Minibinder design against a Sigma-70 family RNA polymerase sigma factor

The target was a Sigma-70 family RNA polymerase sigma factor from Pseudomonadota.

Target sequence: MTTPSQRFELLVLPHLDAAHNLARWLLRDAPAAEDAVQEAALRALRYLASLREGEDARPWFLAIVRNACFSALARQQGRAELTGLDDSDWDALPGSTPEPPQLLSRRRERDAVDRAIAALSPALREVIVLRELEELDYRSIAQVAGVPVGTVMSRLSRARARLKELLTFAGWP

Starting binder sequence: MSILEKLLKEAKELKESGGTEEEFKEVFEEMLEIFNGDKKMIKFLLRLFLGDETVEIFDKVMD

Predicted complex (target, then binder):
């Protein structure tokens, strides 16, 4: 018989790196990301009995993390980004693209990619991070985000199109 | 043209011309230097601009 602390070690602790990565991207504030993951870990321990035997703990835990992050965003005065956002969240971030210098340092190139991902709305940003950087499948992303798979697919399509625009590459392809 | 744009173009040309694994490895290593060894970021960019086939090449030639 596995104790609750042994279940937490087996099922949740292996996913803390993914949780920190997701929170860091969503909140863009390292202390806030640490707080959100800590809050989520405490909730996961409290709700561990609701995780069924054989259920994949990774999307289950990341859903708790994601909800903590969106609560933190709402406290940061981002109330327009409510859970269950529709397809019209293209209006969330009116940004201007700075004109790139003719030569960029390696740091400036990394910063441009970071800024492009950060310019996505939280709903688009989460699916890109989960799919491309944490390599979750569509069904798991749908579980994390609390939306249908079709919504995940449409958000990924829009996020990729927006990222291509933001990462302007002359002569591409 | 930024060095990232140049490297993505080189990878595209290698893909289209049937470049060797060694040629791909040289390009991917330069991209890794830009991103401090962050392989997931490189694969994300490769998938975004060059498609899944290039990511498979990356996995084959890199650890």
């Amino acid at each position: 018989m596995t104790t609750p602390s042994q279940r937490f070690e087996l099922l949740v602790l292996p996913h803390l790196d993914a949780a920190h990565n997701l929170a860091r991207w969503l909140l863009r504030d390292a202390p806030a990301a640490e707080d959100a993951v800590q809050e989520a870990a405490l909730r996961a321990l409290r709700y561990l009995a609701s995780l069924r035997e054989g259920e994949d703990a990774r999307p289950w835990f990341l859903a708790i993390v994601r909800n903590a992050c969106f609560s933190a965003l709402a406290r940061q005065q981002g109330r327009a980004e409510l859970t269950g956002l529709d397809d019209s969240d293209w209006d969330a971030l009116p940004g201007s693209t700075p004109e790139p210098p003719q030569l960029l340092s390696r740091r400036r190139e990394r910063d441009a990619v970071d800024r492009a991902i950060a310019a996505l709305s939280p709903a688009l940003r989460e699916v890109i991070v989960l799919r491309e950087l944490e390599e979750l499948d569509y069904r798991s992303i749908a579980q994390v985000a609390g939306v249908p798979v079709g919504t995940v697919m449409s958000r990924l399509s829009r996020a990729r199109a927006r990222l291509k625009e933001l990462l302007t590459f002359a002569g591409w392809p | 043209m930024s060095i990232l744009e140049k490297l993505l173009k080189e990878a595209k040309e290698l893909k289209e011309s049937g470049g060797t694994e060694e040629e791909f490895k040289e390009v991917f290593e330069e991209m890794l230097e830009i991103f401090n060894g962050d392989k997931k970021m490189i694969k994300f960019l490769l998938r975004l601009f060059l498609g899944d086939e290039t990511v498979e090449i990356f996995d084959k030639v890199m650890d």

All structures and outcomes here came from computational prediction, and none was confirmed by experiment.

The first step made the changes S2E and L4T at the start of the binder's first helix, where S2 had hydrogen-bonded to target E109 and L4 had rested against target F169. The variant was predicted to bind better and became the parent sequence. Both new residues bonded to E109 through their backbones, T4 added a side-chain hydrogen bond, and binder M1 settled onto target A112, V113 and L167. The target carboxylate probably capped the exposed amides at the start of the helix, helped by the threonine hydroxyl.

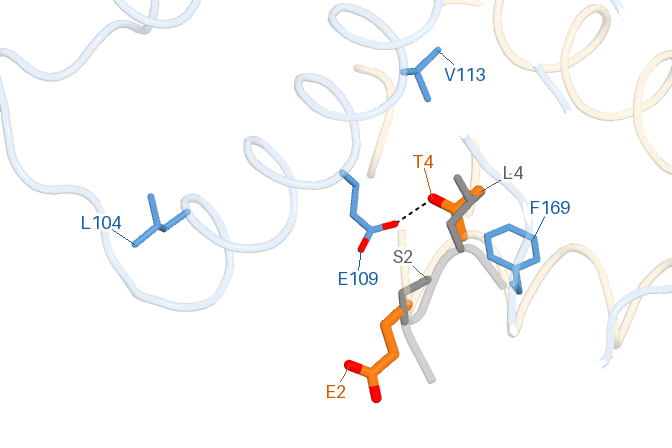
L4T and S2E near target E109 and F169, with old side chains in gray, new ones in orange and target residues in blue. The close-ups each come from a single predicted structure, whose polar contacts are dashed; the text goes by what most predictions agree on, which may be fewer bonds.

The second step combined L8E, N36L and F44Q. Binder L8 had touched target F169 and W172, the loop residue N36 had hydrogen-bonded to target R110, and F44 in the third helix had lain against target E132 and L163. This design scored far below the parent sequence. The model could not place it reliably, so its contacts were unknown, but making two hydrophobic contact residues polar was a plausible cause.

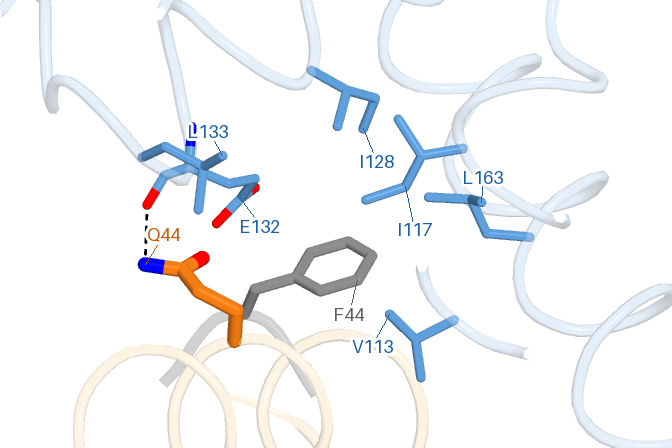
F44Q among target I117, I128, E132 and L163.

Next came M1W and L8V. Binder M1 had made a backbone hydrogen bond to target E109 and touched target A112, V113, L167 and F169, while L8 had met target F169 and W172. The pair was predicted to bind worse. No dependable arrangement emerged. Tryptophan may have been too bulky for the space a flexible methionine filled, or valine too short to reach the aromatic rings.

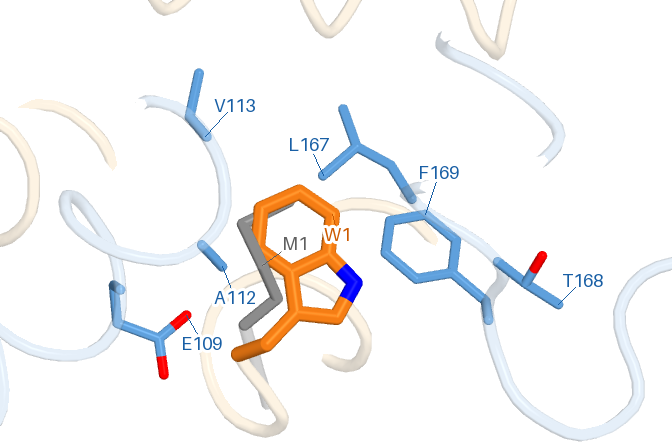
M1W beside target E109, A112, V113, L167 and F169.

Step four paired L8Y, again at the leucine facing target F169 and W172, with L48I in the third helix, where leucine had contacted target R160, L163 and K164. By the model, the result was much less likely to bind. Its placement was uncertain, although the larger tyrosine or the β-branched isoleucine could each have spoiled a close fit.

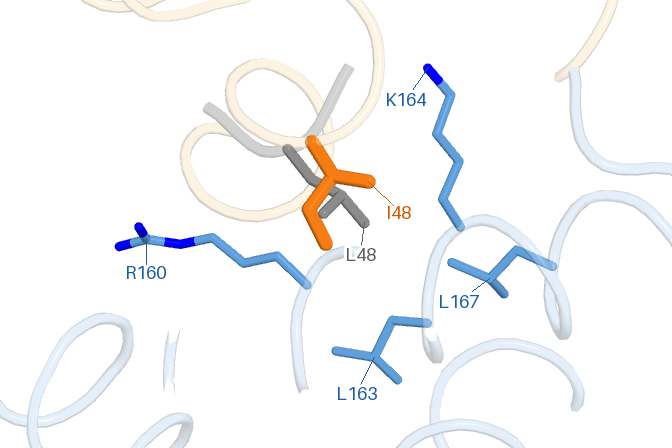
L48I with target R160, L163, K164 and L167.

The fifth step introduced N36T, F44I and F49E. Binder N36 had bonded to target R110, F44 had met target E132 and L163, and F49 had nestled among target L167, F169 and W172. Predicted binding was far worse. The model settled on no clear complex. A carboxylate in the hydrophobic surroundings of binder position 49 seemed the likeliest problem, though its effect was not isolated.

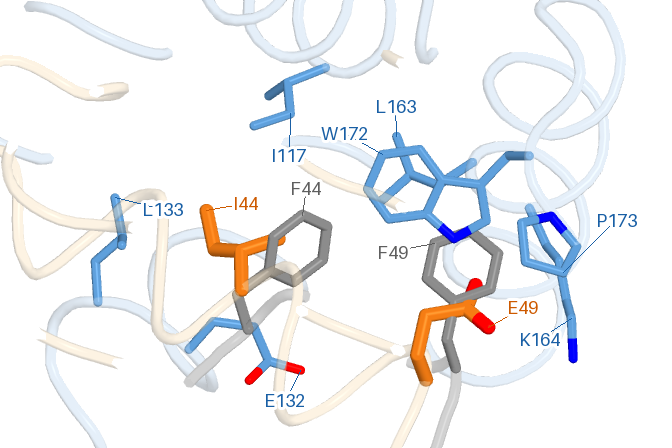
F44I and F49E near target I117, E132, L163 and W172.

In step six, K9Y and K40E replaced binder lysines that had leaned on target W172 and L133, respectively. The changes were predicted to destabilize the complex severely. There was no trustworthy structure to inspect, but E40 may have been repelled by the target's acidic E132, E134 and E135, and the tyrosine may also have fitted poorly.

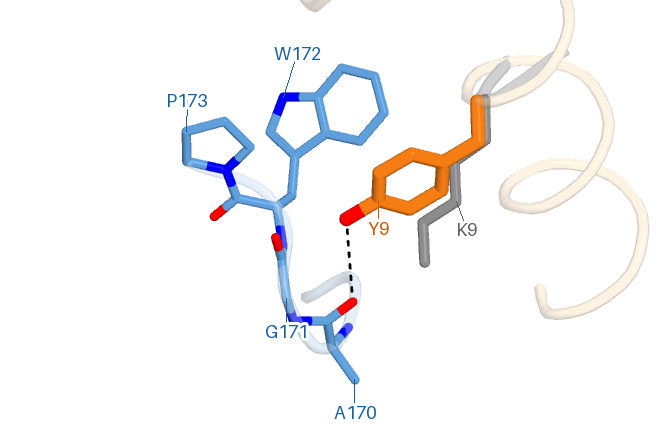
K9Y next to target G171, W172 and P173.

The seventh step tried F35W and K43E. F35 in the binder's second helix had contacted target R110 and V113, and K43 in the third had formed a salt bridge with target E135. The variant scored below the parent sequence. W35 kept those contacts and reached target E109, but binder N36 lost its hydrogen bond to R110 and binder L45 its contact with V113. E43 now placed a negative charge near E135, and this switch from attraction to repulsion probably contributed.

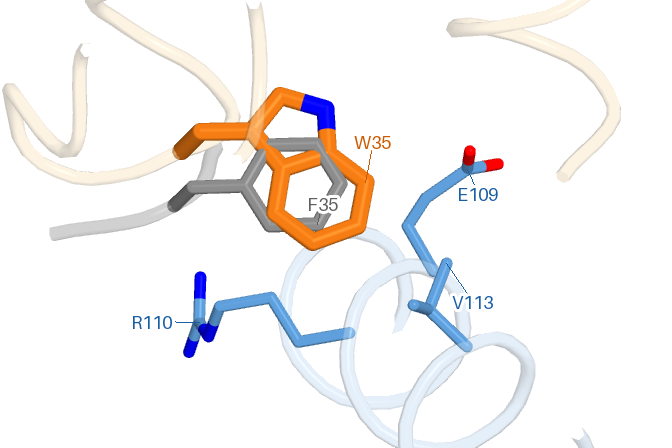
F35W against target E109, R110 and V113.

Step eight was the single change E5L, at a first-helix glutamate that had lain against target F169. It was predicted to bind far better and was carried forward into the parent sequence. L5 packed against target T168 and W172, and binder F49 also reached T168. Binder M1 and L8 lost contact with F169, and M1 with target V113. Leucine presumably suited this largely nonpolar patch because it could cover the surface without the cost of stripping water from a charge.

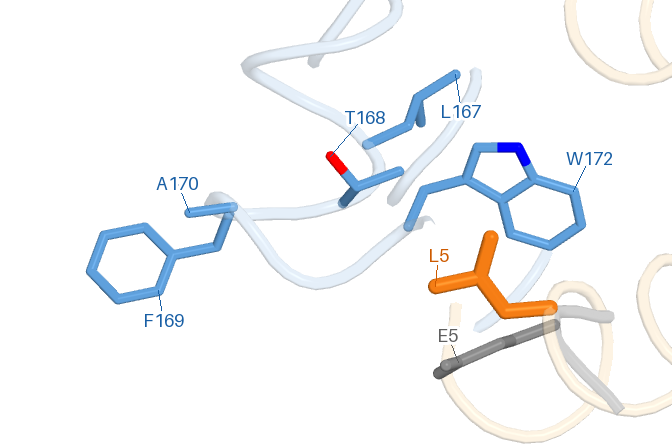
E5L beside target T168, F169 and W172.

The ninth step combined K9Y with L45F. Binder K9 had by then been touching target P173, and L45 in the third helix had sat on target V113. This pair scored far below the parent sequence. No reliable binding geometry was found. Phenylalanine may have crowded V113, but K9Y had also been part of the large loss in step six, so either change could have been responsible.

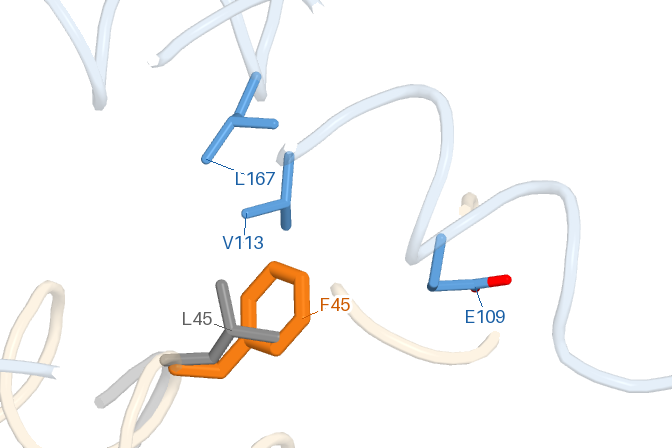
L45F near target E109, V113 and L167.

Step ten made K9D, K40L and R47Q. Binder K9 had touched target P173, K40 had hydrogen-bonded to the backbone of target L133, and R47 had formed a salt bridge with target E132. The model rated the design less likely to bind. D9 only grazed target W172, L40 rested on target E135 without the hydrogen bond, and Q47 found no lasting partner. Removing positive charges opposite an acidic stretch of the target was a likely cost.

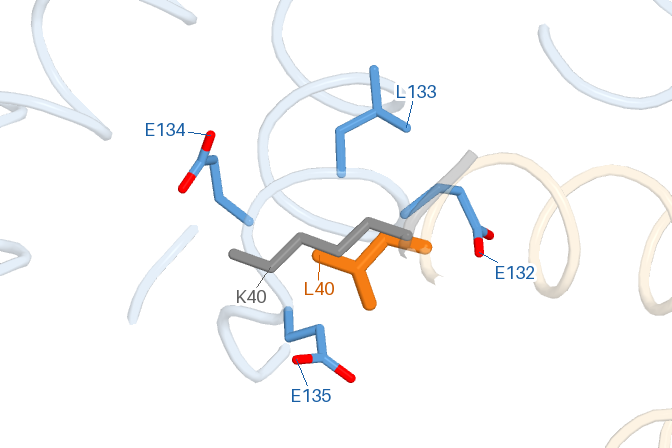
K40L alongside target E132, L133, E134 and E135.

I3S and F35E followed. Binder I3 had met target E109 through both packing and a backbone hydrogen bond, and F35 had covered target R110 and V113. The changes were predicted to destabilize the complex greatly. S3 still bonded to E109, but E35 made no consistent contact, and binder M1 lost its hold on target E109, A112 and L167. New interactions, including a salt bridge from binder K40 to target E134, apparently could not replace the lost hydrophobic packing.

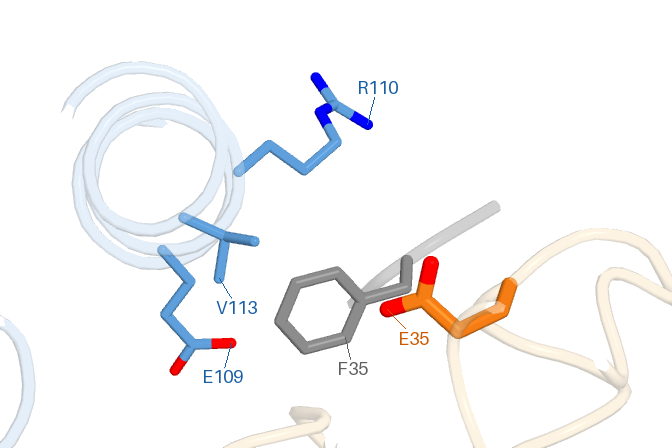
F35E with target E109, R110 and V113.

The twelfth step altered the binder's third helix with M41H, F44L and L45K. M41 and L45 had both touched target V113, while F44 had reached target I128, E132 and L163. The variant was predicted to bind much worse. Its position on the target was unresolved, though burying histidine and lysine against a valine would be expected to be costly.

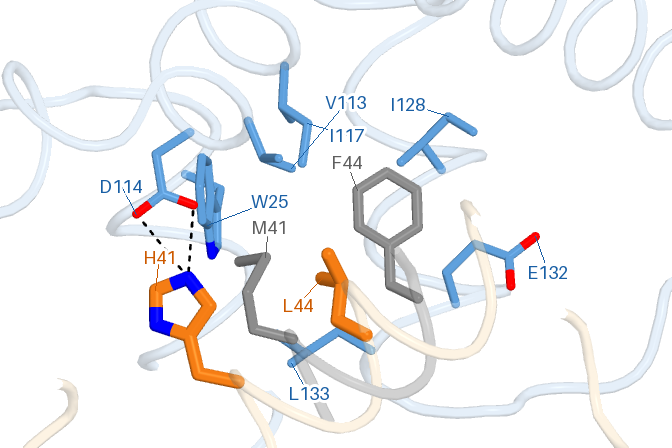
F44L and M41H among target W25, V113, I117, I128 and E132.

Step thirteen paired K12W with L45I. Binder K12 had only brushed target W172 and P173, whereas L45 had packed against target V113. By the model, binding became far less likely. W12 found no stable contact, I45 scarcely reached V113, and binder M1 lost target A112. Isoleucine branches closer to the backbone than leucine, so the result suggested that shape mattered at position 45 as well as hydrophobicity.

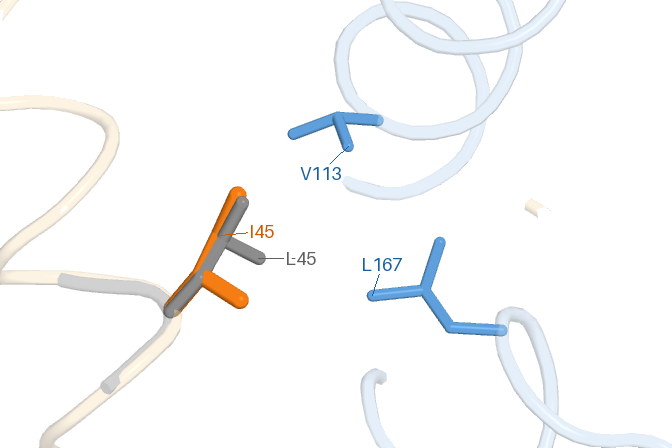
L45I beside target V113 and L167.

The fourteenth step brought K9R, F35Y and F44M. Binder K9 had contacted target P173, F35 target R110 and V113, and F44 target I128, E132 and L163. The design scored above the parent sequence and replaced it. R9 lay against target W172, Y35 kept the old ring's contacts, and M44 touched target I117 and E132. Binder M41 also gained I117, and binder L48 gained L163. Flexible methionine may have let the third helix seat more closely, but the credit could not be assigned to any one change.

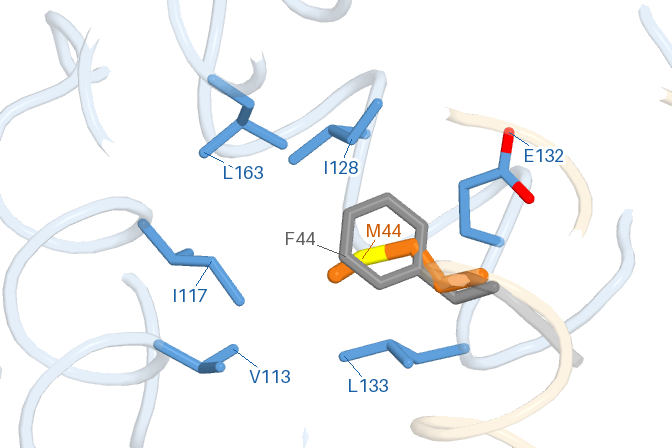
F44M surrounded by target I117, I128, E132 and L163.

In step fifteen, I3H changed a binder residue that had packed and backbone-bonded with target E109, and R47F changed the arginine paired with target E132. Predicted binding was much worse than for the parent sequence. H3 preserved both interactions with E109, while F47 lay against target R160 with no salt bridge. The missing charge pair was therefore the more evident explanation.

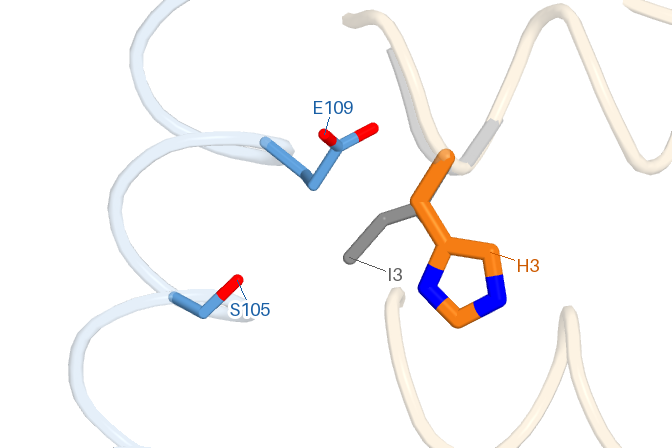
I3H near target S105 and E109.

Step sixteen made R47H, F49L and D52E. Binder R47 had paired with target E132, F49 had contacted target K164, L167, T168 and W172, and D52 in the fourth helix had had no regular partner. The variant scored far below the parent sequence. H47 offered E132 only a hydrogen bond, L49 no longer reached L167, and E52 remained unengaged. Binder M41 and L45 also lost target L133 and V113, respectively. Weaker charge pairing and looser packing probably both contributed.

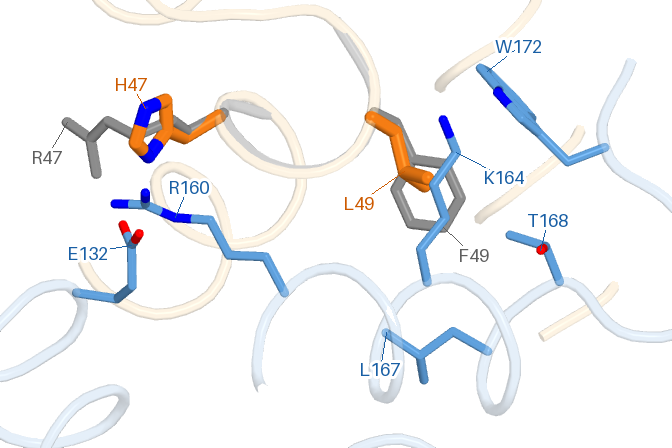
F49L and R47H with target E132, K164, L167, T168 and W172.

The seventeenth step combined E2K, M41A and R47H. Binder E2 had bonded through its backbone to target E109, M41 had spanned target W25, V113, I117 and L133, and R47 had bridged to target E132. Together the changes were predicted to destabilize the complex strongly. K2 retained the backbone bond, but A41 made no persistent contact, H47 again traded the salt bridge for a hydrogen bond, and binder K40 lost its bond to L133. Alanine probably left a gap in the hydrophobic center of the interface.

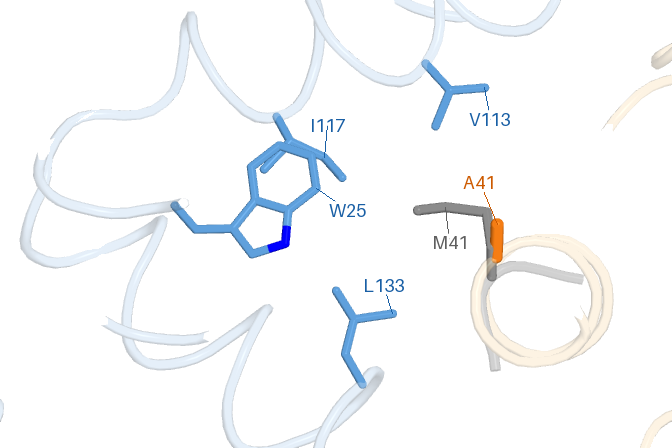
M41A facing target W25, V113, I117 and L133.

The best design overall came from step fourteen. It carried S2E, L4T, E5L, K9R, F35Y and F44M, had a confidently modelled interface, and was predicted to bind far better than the starting binder.

Final binder sequence: MEITLKLLREAKELKESGGTEEEFKEVFEEMLEIYNGDKKMIKMLLRLFLGDETVEIFDKVMD

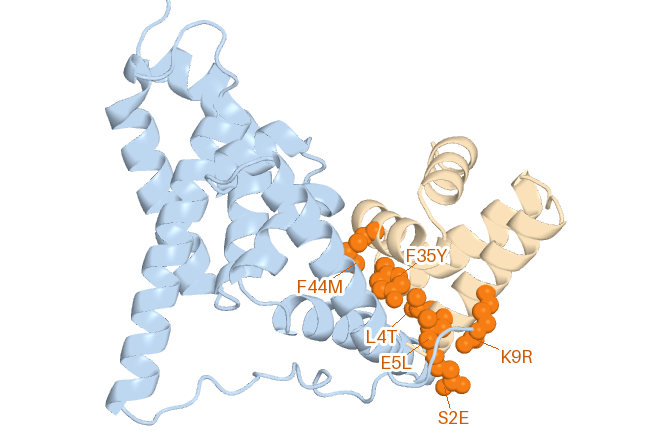
The final complex, with the target in pale blue, the binder in pale orange and side chains that differ from the start as orange spheres.

The predictions favored a binder whose first helix began against target E109, with backbone hydrogen bonds from positions 1 to 4, threonine at 4, and methionine at 1 reaching target A112 and L167. Leucine at binder position 5, against target T168 and W172, had the clearest support as the only change tested alone. Binder L8, R9 and F49 also gathered around W172. In the center, the favored binder residues were phenylalanine or tyrosine at 35, methionine at 41 and 44, and leucine at 45 and 48, together covering target V113, I117 and L163. Binder K40, K43 and R47 supplied positive charge opposite the target's acidic stretch from E132 to E135, while binder E33 and N36 engaged target R106 and R110.

Although the evidence came from combined changes, the predictions disfavored neutralizing or reversing those positive charges and placing polar side chains at binder positions 8, 35, 41, 44, 45 or 49, tyrosine at 35 excepted. They also argued against shrinking 41 or 49, putting tyrosine at 9, and assuming that isoleucine could stand in for leucine at 45 or 48.